Side-chain replacements in a nanobody against a DUF7884 protein

The target is a DUF7884 domain-containing protein from candidate-phyla bacteria.

Target sequence, possibly a single domain: MGISAQRAVPILRRLFGHLPSGVAFRLWDGAPVTLGAGAPACTVVLHRPETFSRLVRDPSPLNFAEAYVEGDIDIEGDLFAAMRLANSIEDLRVSFVDRVRILLALVRG

Starting nanobody, numbered sequentially rather than by an antibody scheme: EVQLVESGGGLVQAGESLRLSCAASGSTGIILFTGWYRQPPGKQREGVAAINFRGRTSYAESVKGRFAISKANAKNTVYLQMNSLRPEDTAVYYCKVWIGVSWYWGQGTQVTVSS

Predicted structure:
Amino acid sequence: MGISAQRAVPILRRLFGHLPSGVAFRLWDGAPVTLGAGAPACTVVLHRPETFSRLVRDPSPLNFAEAYVEGDIDIEGDLFAAMRLANSIEDLRVSFVDRVRILLALVRG
Amino acid sequence: EVQLVESGGGLVQAGESLRLSCAASGSTGIILFTGWYRQPPGKQREGVAAINFRGRTSYAESVKGRFAISKANAKNTVYLQMNSLRPEDTAVYYCKVWIGVSWYWGQGTQVTVSS
């Protein structure tokens, strides 16, 4: 049982809404989500809600790399944008309050 | 310790070709992503070509059709074939590699294209 795509959107917006370049996501229900400023240069495809939950709980290069190699996520489009996104996950800064809200949303979902 | 060795740079005339290499050693991980970047004189570093572990590529518009990125997984080496070189391709070329859990930069190799 995993978080619904509808509930994942606000979490993605908190995590990636500040990016100066655009990024798009395609969620497991097929829904597109565009975040950041400007036109998206790549699309991250999230095939399963469980993968989303794992990556959000531990947004690390290792966790991202494993998901990508295993095919749990795909990246379409510009690889340079994908590199910037992957690097940004390591530097992600989220307030304590937002982290608690995200974790509660994952538990409730 | 991961070491990146860039080679293949040099001085050539416009219209000629060069092949850059970026070899990684000392790693136990898969190279997930390799990008070639360049820094022209007096300008910011810019992306040129990238390849992921599955072989999909991306190119800067200014080099499409002239440059080709490829890899030899058995050697942990990525190549950049640069054809039909122009004076504006003059730059220090860097490879950037995601291997294991970390990103690594090469030291850079100079490419100079005379008219």

All structures here are computer models, and every effect on binding is predicted from them rather than measured.

The first candidate changes the binder's Asn52 to Leu in CDR2, and Lys96 to Tyr and Trp98 to Met in CDR3. On the target, Asn52 hydrogen-bonds to Tyr68 and rests on Leu79, Lys96 lies against Met83, and Trp98 covers Phe64, Ala65 and Ala86. The candidate ranks far lower than the start, which remains the working design. No reliable binding arrangement emerges. Losing a hydrogen bond while reshaping other contacts may be too disruptive, but no single replacement can be blamed.

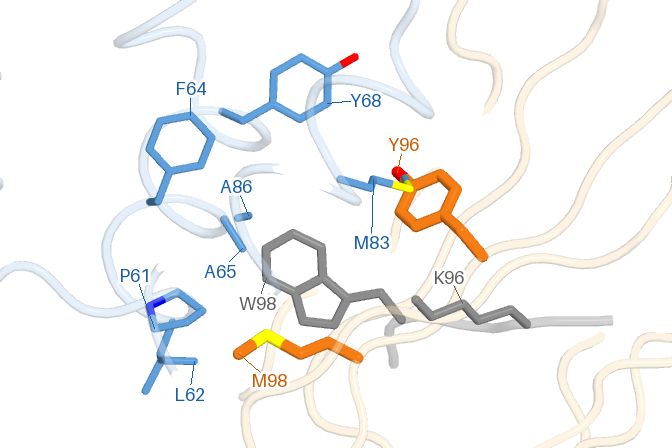
Trp98 to Met and Lys96 to Tyr near the target's Ala65, Met83 and Ala86, with old side chains gray, new ones orange and target residues blue. In every panel, a dashed line is a polar contact in that particular model; the description keeps to bonds found in a majority of the models.

Next comes Gly29 to Ser, at a CDR1 position with no lasting target contact. The ranking holds level, and the working design keeps Gly. Serine makes no lasting contact either, so its hydroxyl apparently has nothing on the target to pair with.

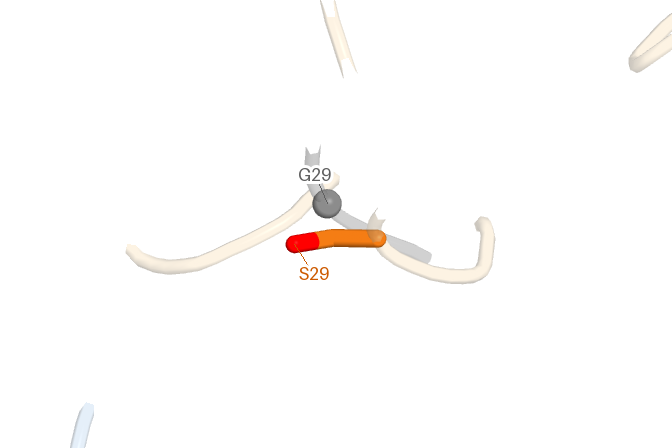
Gly29 to Ser, with no target residue close enough to draw.

In CDR2, a candidate combines Phe53 to Tyr, Arg56 to Glu and Ser58 to Gln. Phe53 sits on the target's Tyr68 and Val69. Arg56 hydrogen-bonds to the target backbone at Ile75 and Gly77 and touches Glu76 and Leu79, while Ser58 touches Leu79 and bonds to its backbone. This combination ranks about the same and is not kept. Tyr53 preserves the ring's contacts, and Glu56 only grazes Leu79. Gln58 retains the backbone bond, adds a hydrogen bond to the target's Asp78 and reaches Phe80. Gains at 58 may offset losses at 56, or neither may matter much.

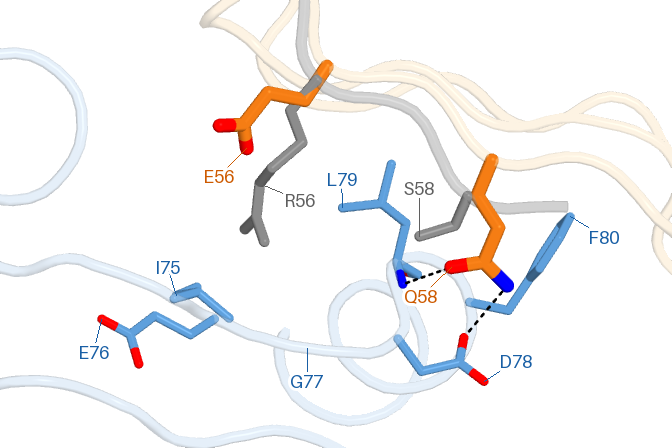
Ser58 to Gln and Arg56 to Glu beside the target stretch from Ile75 to Phe80.

The binder's Ala50, also in CDR2, nestles against the target's Leu79 and Phe80. Changing Ala50 to Phe gives a candidate that ranks far lower and is dropped. The model cannot place it convincingly. Although a hydrophobic ring suits these neighbors chemically, there is probably no room for one where a methyl group already makes contact.

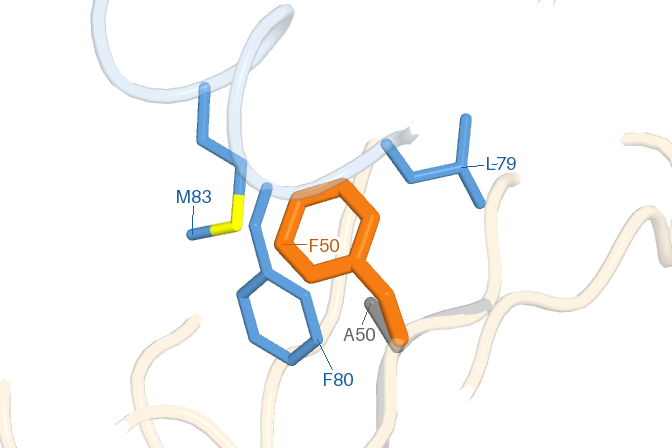
Ala50 to Phe, overlaid on the earlier pose, near the target's Leu79, Phe80 and Met83.

Another candidate carries Phe33 to Ile and Gly35 to Leu in CDR1, with Ile51 to Gly in CDR2. Phe33 presses on the target's Leu79 and Met83, Gly35 has no regular partner, and Ile51 just brushes Leu79. It ranks far lower, with no dependable pose, and the working design stands. The lost ring could be responsible, but adding bulk at 35 and removing it at 51 could also disturb the nanobody's own fold.

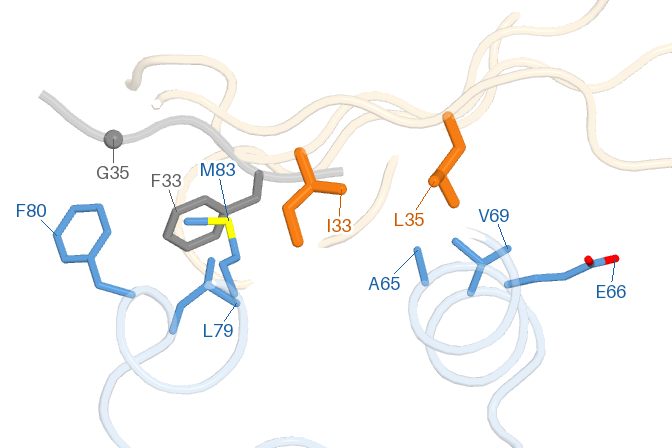
Phe33 to Ile and Gly35 to Leu, shown with target residues including Leu79, Phe80 and Met83.

Phe53 to Gln is then paired with Val101 to Arg in CDR3. The original residues both make hydrophobic contacts, Phe53 with the target's Tyr68 and Val69, and Val101 with its Leu62. The pair ranks lower and is set aside. In a shifted pose, Gln53 touches the target's Glu70 and forms a backbone-to-backbone hydrogen bond with Val69, and Arg101 makes a salt bridge to the target's Glu66. However, the binder's Leu32, Tyr37 and Ala50 lose contact with the target's Ala65, Met83 and Leu79, respectively. The new polar links seem not to repay the lost packing.

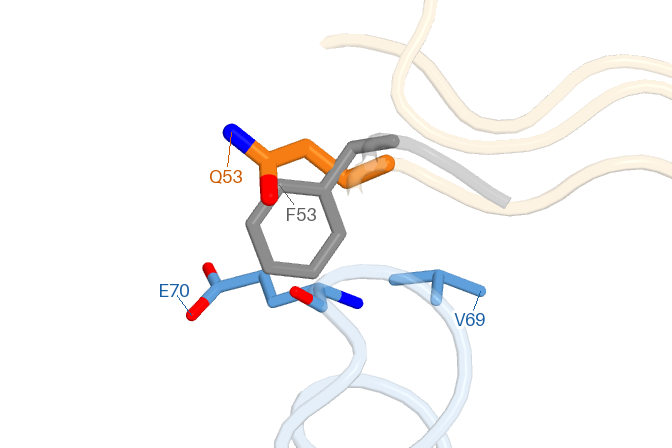
Phe53 to Gln near the target's Val69 and Glu70, with the old binder overlaid on the new pose.

Val101 to Ile adds one carbon to the side chain that meets the target's Leu62. The candidate ranks neither higher nor lower, so Val stays. Isoleucine meets the same leucine, and its extra carbon finds no new partner.

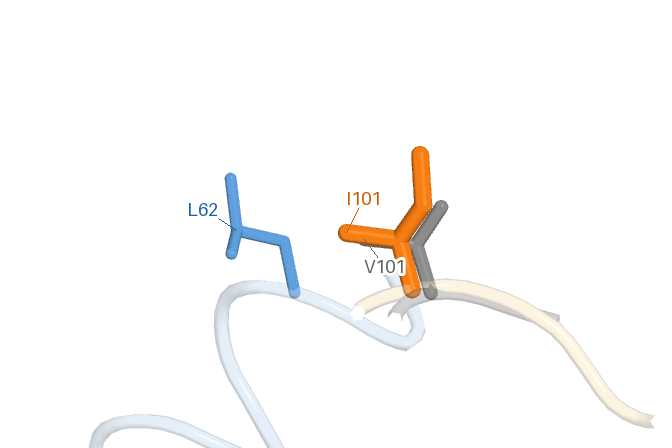
Val101 to Ile beside the target's Leu62.

The following candidate makes Ala50 to Asp and Asn52 to His. Ala50 contacts the target's Leu79 and Phe80, and Asn52 touches Leu79 while hydrogen-bonding to Tyr68. Together the replacements rank far lower, and neither is adopted. No trustworthy complex forms in the model. Burying a carboxylate against hydrophobic side chains is usually costly, and histidine may not reproduce asparagine's bond geometry, so either could contribute.

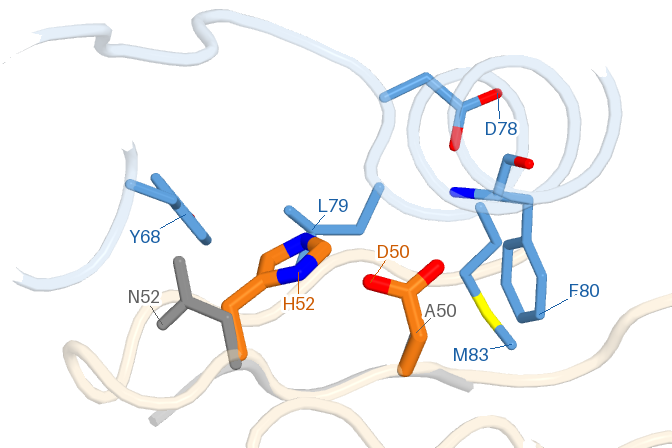
Asn52 to His and Ala50 to Asp, overlaid on the earlier pose, near the target's Tyr68, Leu79 and Phe80.

Ser102 to Arg alters a CDR3 residue that has no consistent contact with the target. This candidate ranks higher and becomes the working design. Arginine also lacks a consistent partner, and the binder's Phe33 and Trp98 lose touch with the target's Leu79 and Phe64, respectively. The contacts do not explain the predicted gain.

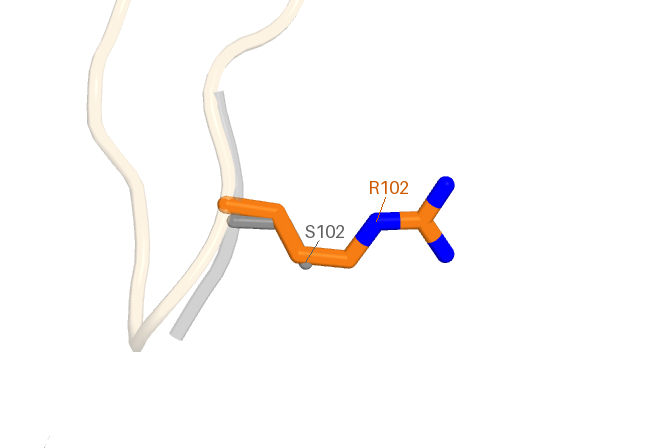
Ser102 to Arg, with no target residue within drawing range.

With Arg102 in place, a candidate tries Phe33 to Met and Trp98 to Ile. Phe33 now lies against the target's Tyr68, Ala82 and Met83, and Trp98 against its Pro61 and Ala86. The result ranks far lower and is discarded, and its position on the target is uncertain. Both new side chains are hydrophobic, which suggests that shape matters too, though their separate effects are unknown.

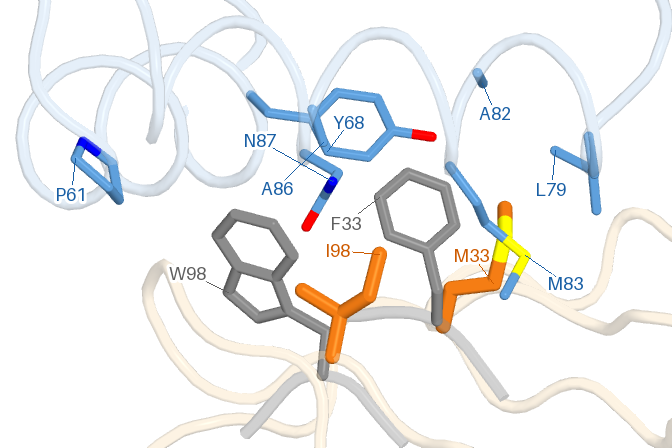
Phe33 to Met and Trp98 to Ile, overlaid on the earlier pose, near the target's Pro61, Tyr68, Ala82, Met83 and Ala86.

In CDR1, the binder's Ile30 only skims the target's Val69. Replacing it, Ile30 to Arg, leaves the ranking essentially unchanged, and Ile is retained. Arginine does settle against Val69, but this probably peripheral contact brings no clear predicted benefit.

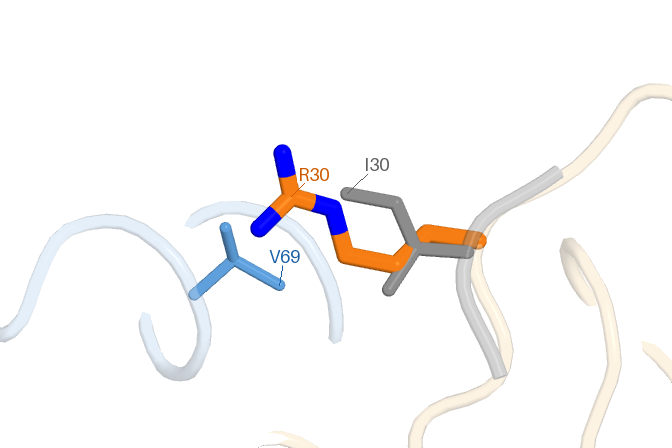
Ile30 to Arg beside the target's Val69.

Phe33 to Leu, made alone, exchanges the ring that spans the target's Tyr68, Ala82 and Met83 for a branched chain. The candidate ranks lower, so Phe remains. Of those partners, leucine keeps only Met83. The binder's Lys96 and Trp98 pick up contacts with the target's Met83 and Ala65, apparently without compensating. The ring's breadth seems to matter, consistent with the earlier candidates carrying Ile or Met here.

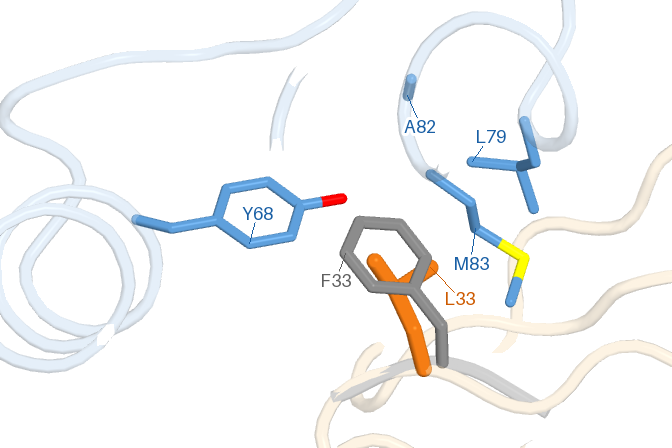
Phe33 to Leu among the target's Tyr68, Leu79, Ala82 and Met83.

Phe53 to Asn puts a small amide where the binder's ring covers the target's Tyr68 and Val69. It ranks lower than the working design and goes no further. Asn53 still touches Tyr68 and even hydrogen-bonds to it, but no longer reaches Val69. As the Gln candidate also suggested, a polar bond here seems a poor substitute for broad hydrophobic contact.

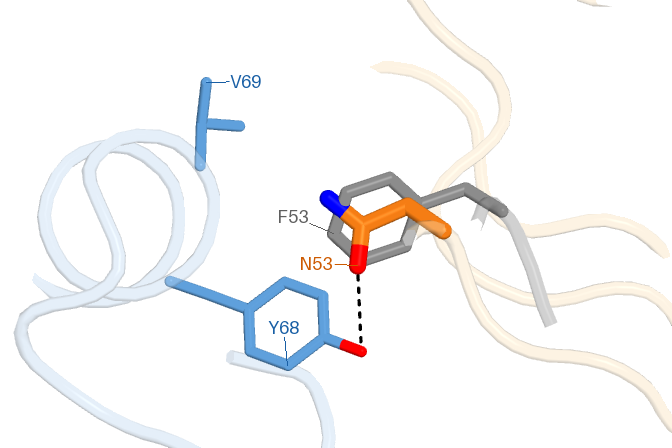
Phe53 to Asn next to the target's Tyr68 and Val69.

The next candidate joins Arg56 to Ile with Trp98 to His. Arg56 touches the target's Leu79 and bonds to the backbone of Ile75 and Gly77, while Trp98 rests on the target's Pro61 and Ala86. The candidate ranks higher, and both replacements enter the working design. Yet Ile56 hardly reaches Leu79, and His98 has no persistent partner. The contacts offer no explanation, and neither replacement can take the credit alone, but the old interactions appear dispensable in this combination.

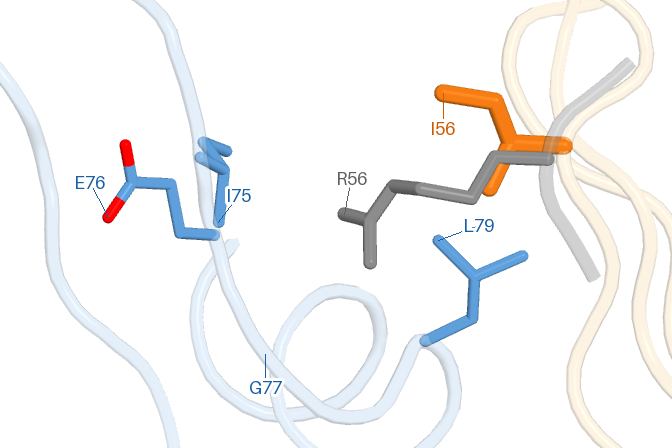
Arg56 to Ile near the target's Ile75, Glu76, Gly77 and Leu79.

Leu32 to Val in CDR1 is combined with Val101 to Gly and Trp103 to Phe in CDR3. On the target, Leu32 contacts Ala65 and Tyr68, Val101 contacts Pro61 and Leu62, and Trp103 contacts Met83 and Asn87. This set ranks higher and is carried forward whole. Val32 now meets Tyr68 and Val69, while Gly101 touches the target only lightly. Phe103 keeps its predecessor's partners, adds Ala86 and hydrogen-bonds through its backbone to the target's Glu90. The binder's Lys96 also gains a hydrogen bond to Asn87, and its Ser58 reaches Phe80. Smaller side chains may let CDR3 sit closer to the target helix, though the replacements' individual shares are unknown.

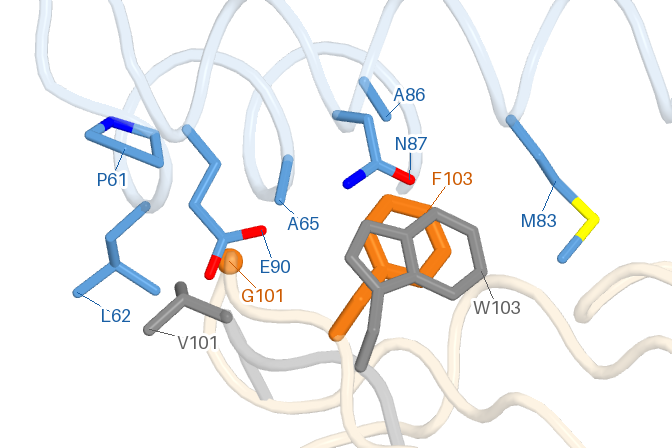
Trp103 to Phe and Val101 to Gly near the target's Pro61, Leu62, Met83, Ala86, Asn87 and Glu90.

Ile30 to Glu and Ala50 to Pro come next. Ile30 makes glancing contact with the target's Val69, and Ala50 fits against its Leu79 and Phe80. The candidate ranks far lower, yields no credible pose and is left behind. Proline is the likelier cause, since it can distort a strand and position 30 tolerated arginine, but an effect of the glutamate cannot be excluded.

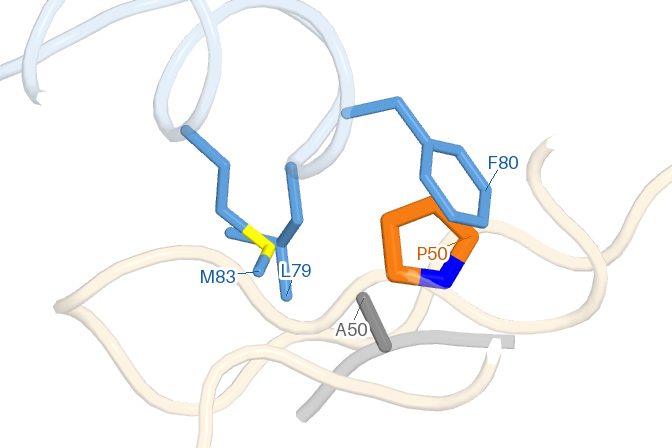
Ala50 to Pro, overlaid on the earlier pose, near the target's Leu79, Phe80 and Met83.

A further candidate makes Phe53 to Tyr and His98 to Phe. Phe53 covers the target's Tyr68 and Val69, and His98 now lightly brushes its Ala65 and Ala86. It ranks lower, leaving the working design as it is. Tyr53 keeps the packing and adds hydrogen bonds to the backbone of Tyr68 and Val69. Phe98 presses on the target's Pro61, Ala65 and Ala86, but the binder's Phe103 loses its backbone bond to Glu90. Since Tyr53 appeared earlier in a level candidate, Phe98 may be nudging CDR3 out of place, although the pairing leaves this open.

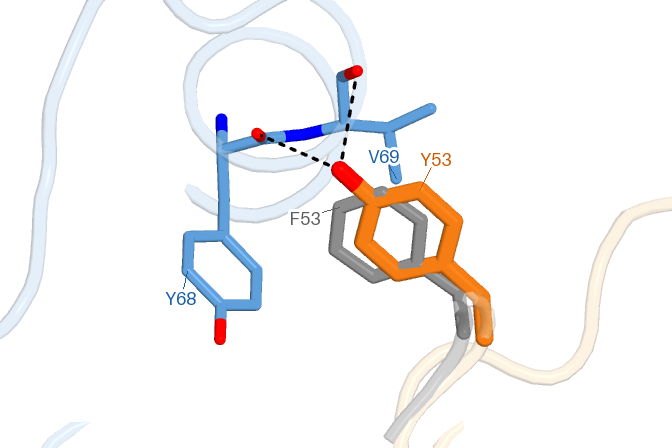
Phe53 to Tyr against the target's Tyr68 and Val69.

Asn52 to Leu is tried with Arg102 to Asp. Asn52 hydrogen-bonds to the target's Tyr68 and touches Leu79, and Arg102 now leans on the target's Glu90. The candidate ranks far lower and is not taken up. Leu52 contacts the target's Tyr68, Ile75 and Leu79 but cannot make the side-chain hydrogen bond, and Asp102 has no stable partner. The binder's Val32 and Phe33 both lose contact with Tyr68, and Phe33 also leaves the target's Ala82. Both the missing bond and a negative charge near Glu90 are plausible causes.

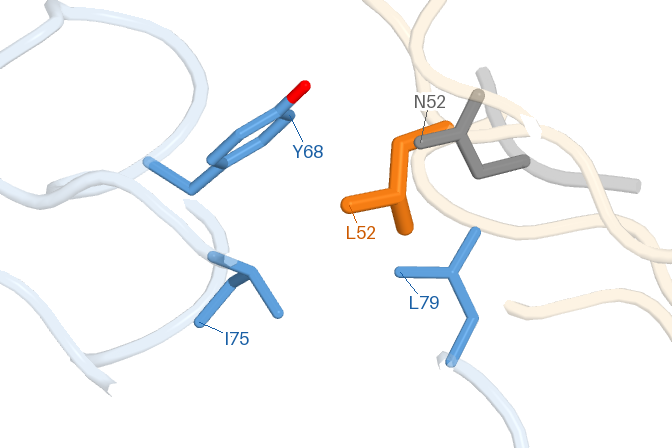
Asn52 to Leu among the target's Tyr68, Ile75 and Leu79.

The best design overall carries Leu32 to Val, Arg56 to Ile, Trp98 to His, Val101 to Gly, Ser102 to Arg and Trp103 to Phe. It ranks far higher than the start, and its interface is predicted with confidence.

Final sequence: EVQLVESGGGLVQAGESLRLSCAASGSTGIIVFTGWYRQPPGKQREGVAAINFRGITSYAESVKGRFAISKANAKNTVYLQMNSLRPEDTAVYYCKVHIGGRFYWGQGTQVTVSS

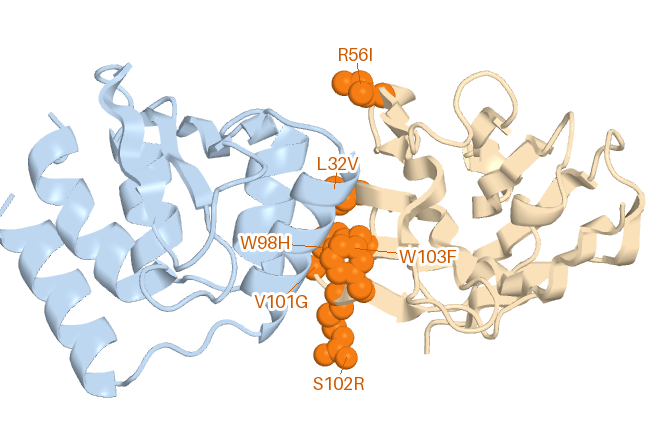
The final complex, with the target pale blue, the binder pale orange and side chains that differ from the start as orange spheres.

For this target, the predictions favor a binder that covers the largely hydrophobic, helical surface formed by Tyr68, Val69, Leu79, Phe80, Ala82, Met83 and Ala86. The clearest preferences are for aromatic rings at binder position 33, against Tyr68, Ala82 and Met83, and at 53, against Tyr68 and Val69, with a small alanine at 50 facing Leu79 and Phe80. Asn52 looks worth keeping for its hydrogen bond to Tyr68, though it was only replaced alongside other residues. The binder's Val32 and framework Tyr37 extend the packing, while its Arg54, never varied, forms a salt bridge with the target's Asp74, and its Ser58 bonds to the backbone of Leu79.

In CDR3, the predictions favor Arg102 beside the target's Glu90 and, as part of a combination, Gly101 and Phe103, with the ring lying on Met83, Ala86 and Asn87 and the binder's Lys96 bonding to Asn87. Binder positions 29, 30 and 56 appear more permissive. The predictions disfavor bulk at 50 and the loss of either ring at 33 or 53, and, less certainly, charge or proline at 50 and an acid at 102. Extra contacts alone do not reliably improve predicted binding, especially when they come at the expense of the central packing.